Minibinder variants against a halobacterial winged helix-turn-helix protein

The binder covers a mostly helical surface on a winged helix-turn-helix domain-containing protein from Halobacteria. At one end of this surface, prolines and leucines form a nonpolar patch. Lysines, a tyrosine and a glutamate follow along a helix, and a glutamine and an asparagine form a polar edge where a neighbouring helix runs into a loop. All structures and outcomes described here are computed, not measured.

Target sequence: MCTGAHRSPTADQPPSIDGSPPSVKLVYKTLEYEGPLTQKQLVEQTNLARPTVSNALSELERDGLVSERFYVQDARQRLYVLETDG

Starting binder sequence: MSAYERHRAKIRSALELAEEVRRRSKSPARRRQAYVLIEVARDDLRSTAKGLYVAESAALAQPMLEQLRRYEREEQ

Backbone model:
């Protein structure tokens, strides 16, 4: 029996977003539930302003919680993915 | 009626509709959106109960509430 640490501790608030704005928490949770998304898809799903999503992603990337890759269908777009730290 | 109390009432309204969408929606995408909103709204209610006011929470909750209501109607 191993603890389900990956789900429960990460389902709470990661240390880097504990005092973050609700927009950062919403972007984080949206990626958690939907998987990898582009910034455009995040704007559409969260209904947040594009600069707000961009700032939230920058904060999450700075904290190591999100990384980006080129979007396969349109390389001009970034695909944002939650990082599971070890 | 303070801005604080109006803000929390708006968050509660979004939470109630999201809970209803979660229970009744036949769309997996809408149910996932409802789960996300429920988690964020509960966290915001906890934060504002400690005296923290976050106008951004009310702003994001209301557009999501409107979208969830649209989804609910379209299931008919």
């Amino acid at each position: 029996m191993c603890t389900g640490a990956h789900r429960s501790p990460t389902a709470d608030q990661p240390p880097s977003i504990d005092g973050s704005p609700p927009s950062v928490k919403l972007v984080y949770k949206t990626l958690e539930y939907e998987g990898p998304l582009t910034q455009k898809q995040l704007v559409e799903q969260t209904n947040l302003a594009r600069p707000t999503v961009s700032n939230a992603l920058s904060e999450l990337e700075r904290d190591g919680l999100v990384s980006e890759r080129f979007y396969v269908q349109d390389a001009r777009q970034r695909l944002y993915v939650l990082e599971t730290d070890g | 009626m303070s801005a604080y109390e109006r803000h929390r009432a708006k968050i509660r309204s979004a939470l109630e509709l999201a809970e209803e969408v979660r229970r009744r929606s036949k769309s997996p995408a809408r149910r996932r959106q409802a789960y996300v909103l429920i988690e964020v709204a509960r966290d915001d209610l906890r934060s504002t109960a400690k005296g923290l006011y976050v106008a951004e929470s009310a702003a994001l909750a209301q557009p999501m509430l409107e979208q969830l209501r649209r989804y609910e109607r379209e299931e008919q």

Residues belong to the binder unless labelled as the target's. In the starting model, the binder's helix 2 lays V36 against target K29 and Y33 and V40 against target L26, while R32, E39 and D43 form salt bridges with target E34, K29 and K25, respectively. Helix 3 brings E56 to target S23, L60 to target P22 and L48, and P63 to target N47. Each step mutates the incumbent, the best design so far, and is compared with it.

Step 1, E39→L/E56→T/L60→S, is predicted to destabilize the complex greatly. In the incumbent, E39 pairs with target K29 and hydrogen-bonds to target Y33, E56 hydrogen-bonds to target S23, and L60 rests on the nonpolar patch. The variant cannot be placed reliably on the target. Losing polar and nonpolar contacts together may outweigh any relief of repulsion between E39 and target E32, but no single mutation can be blamed.

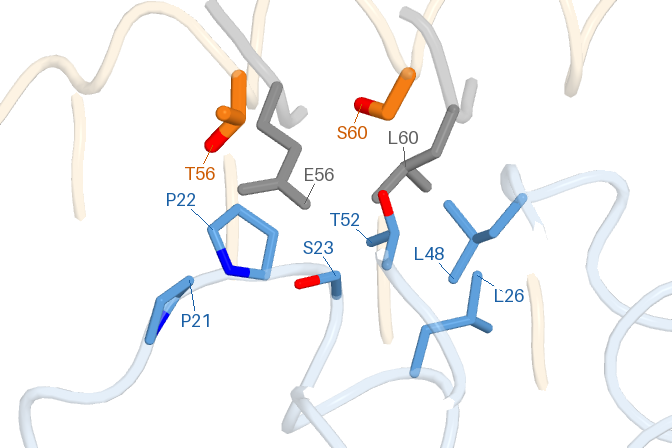
E56→T and L60→S laid onto the incumbent's pose near target P22, S23 and L48, with old side chains in gray, new ones in orange and target residues in blue. Here and below, any dashes link polar atoms that lie close in one sampled model; only those that persist from model to model count as bonds in the text.

Step 2 makes M64→S, and a large destabilization is predicted. M64, in helix 3, has no lasting contact with the target, so contacts do not explain why the variant's placement becomes uncertain. The methionine may support the binder's own fold.

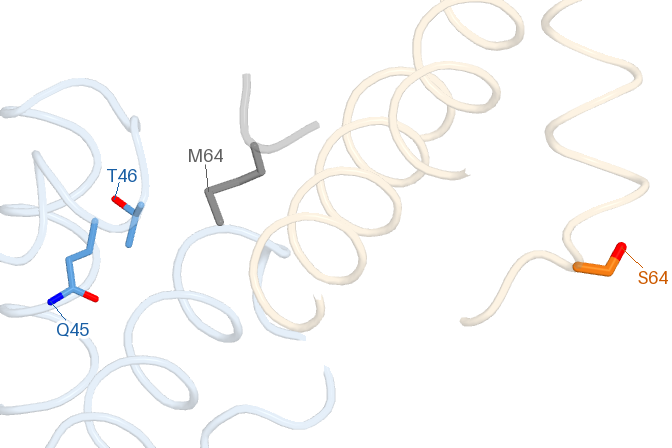
M64→S laid onto the incumbent's pose, with target Q45 and T46.

In step 3, V54→E/E56→K/L60→G is predicted to destabilize the complex. V54 does not steadily touch the target, but the other mutations reverse the charge beside target S23 and remove the side chain that covers target P22 and L48. Glycine may also loosen helix 3. No dependable pose emerges, and these effects cannot be separated.

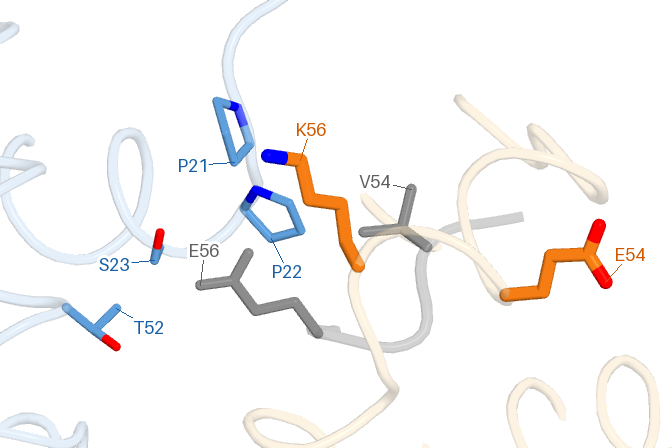
E56→K and V54→E overlaid on the incumbent's pose, with target P21, P22 and S23.

Step 4 combines V36→I/E56→Y/M64→E and is predicted to destabilize the complex severely. Isoleucine adds bulk where V36 meets target K29 and Y33, tyrosine replaces the carboxylate that bonds to target S23, and position 64 acquires a charge. Any of these could contribute, and the variant's position is too uncertain to reveal new contacts.

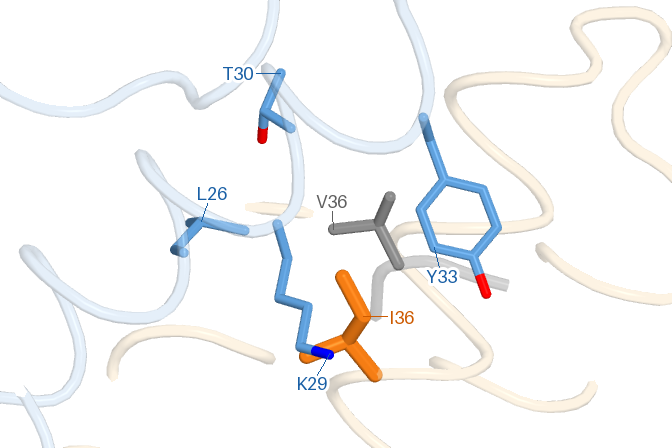
V36→I overlaid on the incumbent's pose, among target L26, K29, T30 and Y33.

R32→F, in step 5, is predicted to destabilize the complex. R32 lies against target E34 and forms a salt bridge with it, whereas the phenylalanine variant has no well-defined pose. A nonpolar ring cannot balance a carboxylate, which suggests that this end of helix 2 benefits from a positive charge.

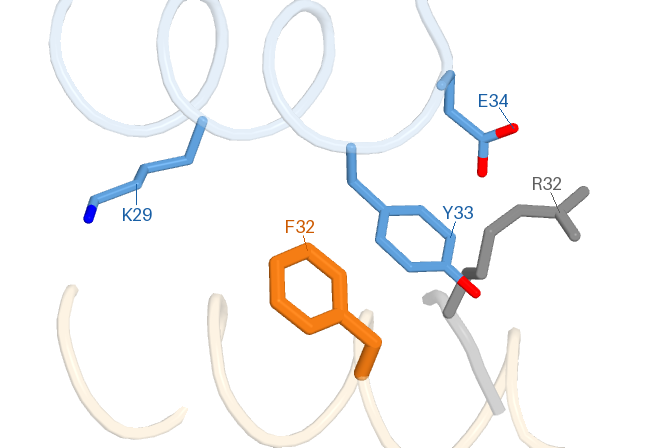
R32→F with target K29, Y33 and E34.

Step 6 tests E56→F alone, and the complex is predicted to be much less stable. Glutamate can accept a hydrogen bond from target S23 and phenylalanine cannot. The variant is not confidently docked, so the lost bond and the added bulk are both possible causes.

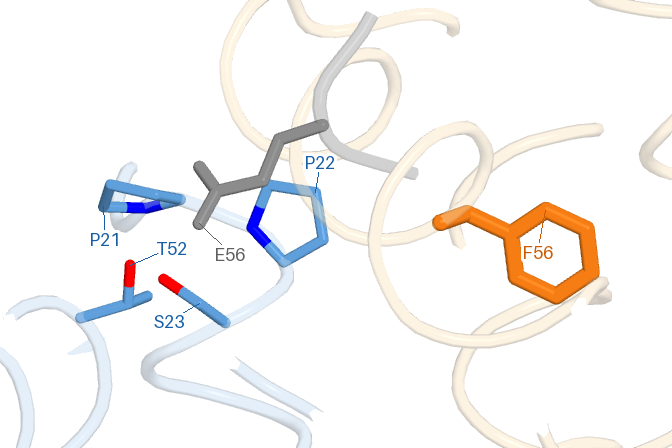
E56→F superimposed on the incumbent's pose, near target P21, P22 and S23.

With E56→I, step 7 is predicted to destabilize the complex sharply. Isoleucine also offers target S23 no hydrogen bond, and the pose is again unresolved. That a smaller nonpolar residue fares like phenylalanine points toward the missing carboxylate. The starting design remains the incumbent.

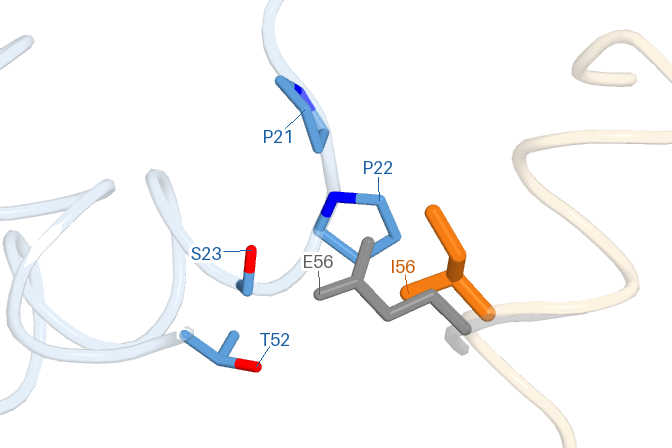
E56→I superimposed on the incumbent's pose, near target P21, P22 and S23.

Step 8, Y35→S/S47→E/L60→V, is predicted to stabilize the complex greatly. In helix 2, S35 still touches target Y33, as the tyrosine does, although R32 stops packing against target E34. S47 only grazes target K25, and its replacement E47 sits near the like charge of target D18, which is no obvious advantage. In helix 3, V60 meets target P22 and S23, where leucine meets target P22 and L48. Smaller side chains at 35 and 60 may let the helices seat better, but no mutation is isolated. All three are carried forward in the new incumbent.

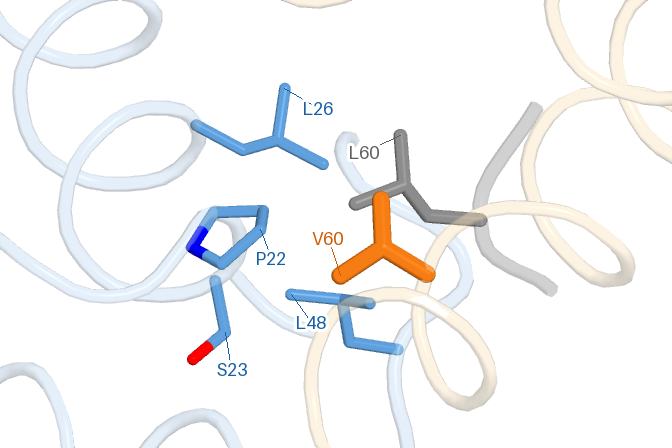
L60→V with target P22, S23, L26 and L48.

Step 9 introduces E66→H, for which the prediction is a strong destabilization. Both side chains only brush target N47 from helix 3, but neighbouring Q67 loses its packing against that asparagine. The effect may be indirect, since the contacts at 66 itself do not account for it.

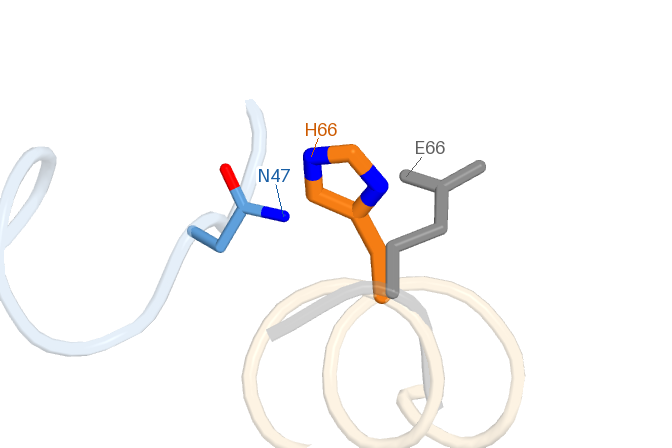
E66→H beside target N47.

In step 10, E56→S is predicted to destabilize the complex. The incumbent's glutamate lies against target P21 and hydrogen-bonds to target S23, while serine scarcely reaches target P21 and P22. Polarity alone seems insufficient here, probably because serine is too short to make the bond.

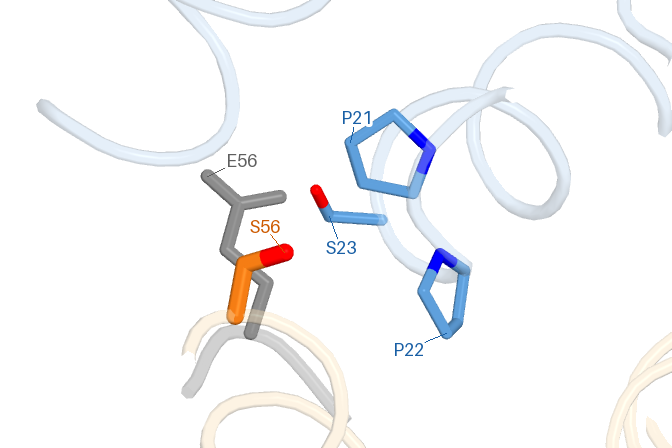
E56→S with target P21, P22 and S23.

P63→Y, in step 11, is predicted to destabilize the complex by a wide margin. P63 nestles against target N47, with a backbone hydrogen bond to it, and the tyrosine variant finds no reliable placement. A large ring plausibly prevents the close approach that a backbone bond requires.

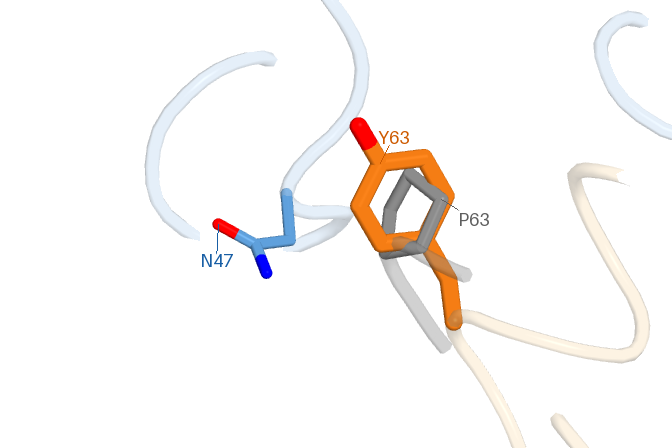
P63→Y beside target N47.

Step 12 tries P63→E, which is predicted to destabilize the complex. Glutamate hydrogen-bonds to target N47 but lacks proline's packing and backbone bond. Elsewhere, E47 gains a salt bridge with target K25, and E39 comes near the like charge of target E32. Keeping a polar link may be why the loss is milder than with tyrosine, though compact proline appears to fit best.

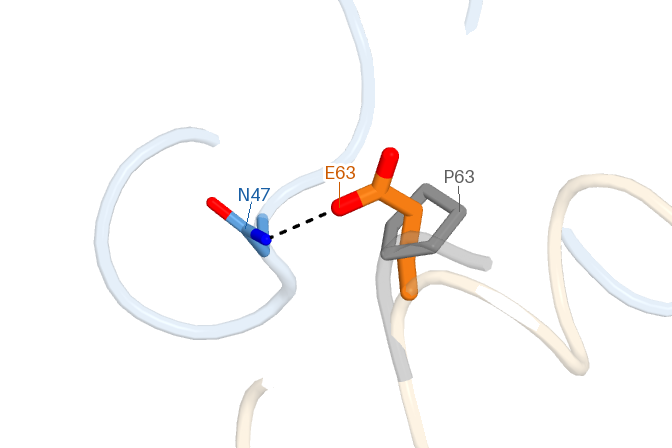
P63→E beside target N47.

Step 13, E66→D, is predicted to stabilize the complex. Aspartate keeps the negative charge on a shorter side chain and, like glutamate, only skims target N47. Meanwhile Q33, in helix 2, gains packing against target Q45. A small shift in seating may be responsible, as the local contacts offer no explanation. D66 joins the incumbent.

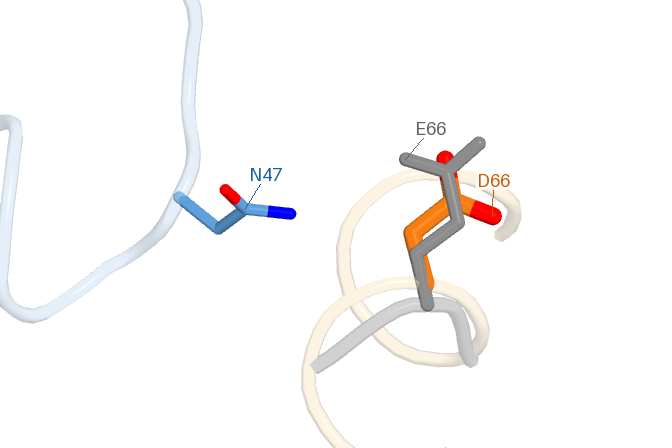
E66→D beside target N47.

For Q67→Y in step 14, a large destabilization is predicted. Q67, in helix 3, hydrogen-bonds to the backbone of target Q45 and leans on target N47. Tyrosine keeps only the packing. The contact of Q33 with target Q45 and the bond from E56 to target S23 also disappear, while V40 and E47 pick up contacts with target K25. The glutamine amide may therefore help hold the whole binder in register.

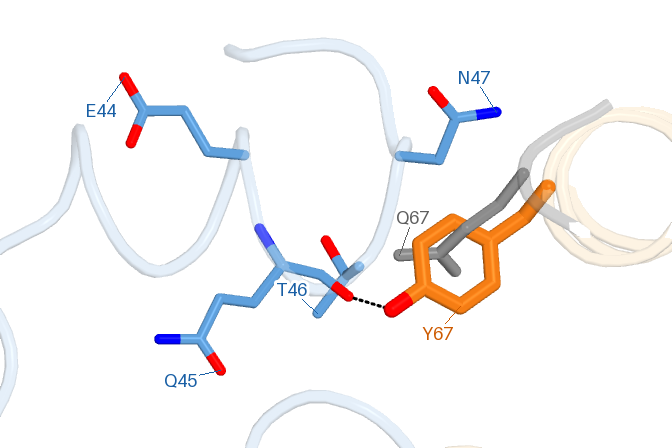
Q67→Y with target E44, Q45, T46 and N47.

Step 15 makes L37→V/V40→M/Q67→M and is predicted to destabilize the complex heavily. V37 loses leucine's faint contact with target L26, whereas M40 spreads beyond that residue to target P22 and K25. M67 only grazes the polar edge and makes no bond to the backbone of target Q45, and Q33 loses its packing there. The lost bond echoes step 14, though the other mutations may share the cost.

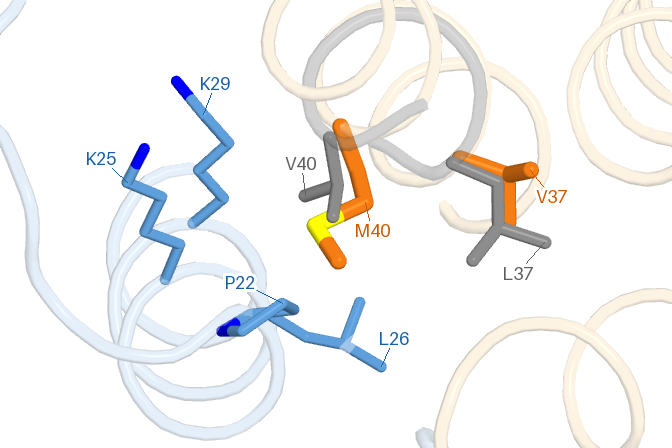
V40→M and L37→V with target P22, K25, L26 and K29.

D43→G, in step 16, is predicted to leave the complex far less stable. D43 lies against target K25 and pairs with its charge, while glycine makes no persistent contact. Q33 also loses its hold on target Q45. E47 forms its own salt bridge with target K25, apparently without compensating. Both the missing aspartate and glycine's tendency to weaken a helix could matter.

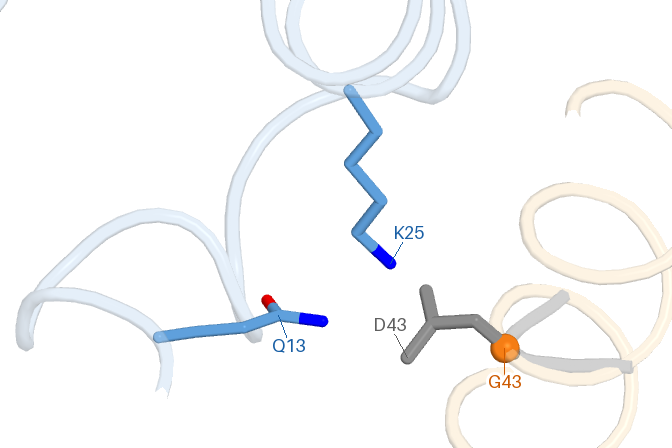
D43→G with target Q13 and K25.

In step 17, E56→M is predicted to destabilize the complex greatly. In this incumbent, E56 runs along target P21, P22 and S23 and hydrogen-bonds to both the side chain and the backbone of that serine. Methionine has similar reach but retains only packing on target P22. Together with the other substitutions here, this suggests that the site needs length and a hydrogen-bond acceptor. A carboxylate suits the start of a target helix, where backbone NH groups are exposed.

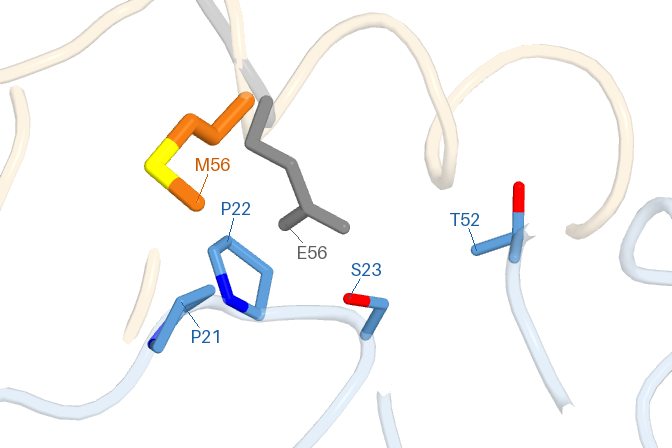
E56→M with target P21, P22 and S23.

Step 18 introduces D44→M, which is predicted to stabilize the complex. Aspartate hardly reaches target P22 from helix 2, whereas methionine packs against its ring, a plausible gain from matching one nonpolar surface with another. V40 adds contact with target K29, and Y53, in a binder loop, gains packing on target S20 and a hydrogen bond to the backbone of target G19. In exchange, Q33 gives up packing and a hydrogen bond with target Q45, and E56 leaves target P21. M44 is carried forward.

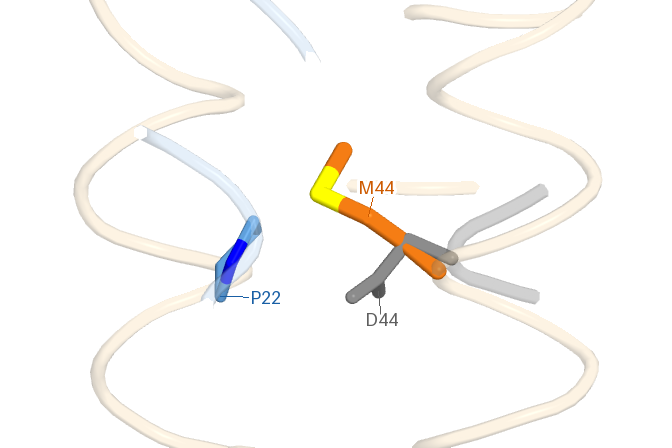
D44→M beside target P22.

With E39→Y in step 19, the predicted stability of the complex is essentially unchanged. Glutamate forms a salt bridge with target K29 and both bonds to and rests against target Y33. Tyrosine instead lies along target K29. Packing on the lysine's hydrocarbon stem may offset the lost contacts, and the incumbent keeps E39.

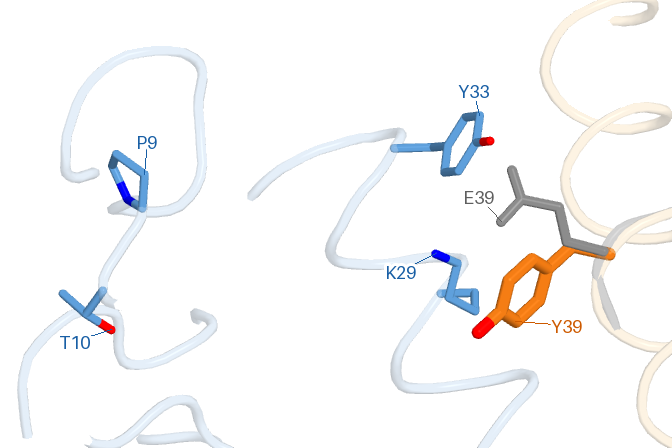
E39→Y with target P9, T10, K29 and Y33.

The best design of the series is the incumbent from step 18, carrying Y35→S/D44→M/S47→E/L60→V/E66→D. Its interface is modelled with confidence, and its complex is predicted to be far more stable than that of the starting design.

Final binder sequence: MSAYERHRAKIRSALELAEEVRRRSKSPARRRQASVLIEVARDMLRETAKGLYVAESAAVAQPMLDQLRRYEREEQ

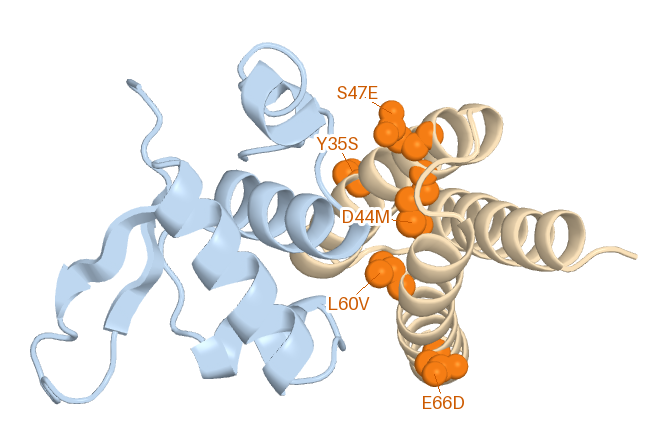
The whole final complex, with the target in pale blue, the binder in pale orange and side chains that differ from the start as orange spheres.

The predictions favor a binder that surrounds target P22 with nonpolar surface, supplied by M44, V60 and the ring of Y53, and continues the packing over target L26, K29 and Y33 with V40, V36 and S35. Beside this strip they favor complementary charges, with arginine at 32 for target E34 and aspartate at 43 for target K25. Position 39 accepts glutamate or tyrosine. S35, E47 and V60 are supported only as a set.

On helix 3, the predictions favor glutamate at 56 over every replacement tried, although the final model shows it only packing on target P22, so its hydrogen bonds may not be the whole reason. They also favor compact proline at 63 against target N47, glutamine at 67 for the backbone of target Q45, and, despite little direct contact, methionine at 64 and aspartate at 66. The changes to avoid, on the same computed evidence, are aromatic rings at 32, 56, 63, 66 and 67, serine at 64, glycine at 43, and a short or nonpolar side chain at 56.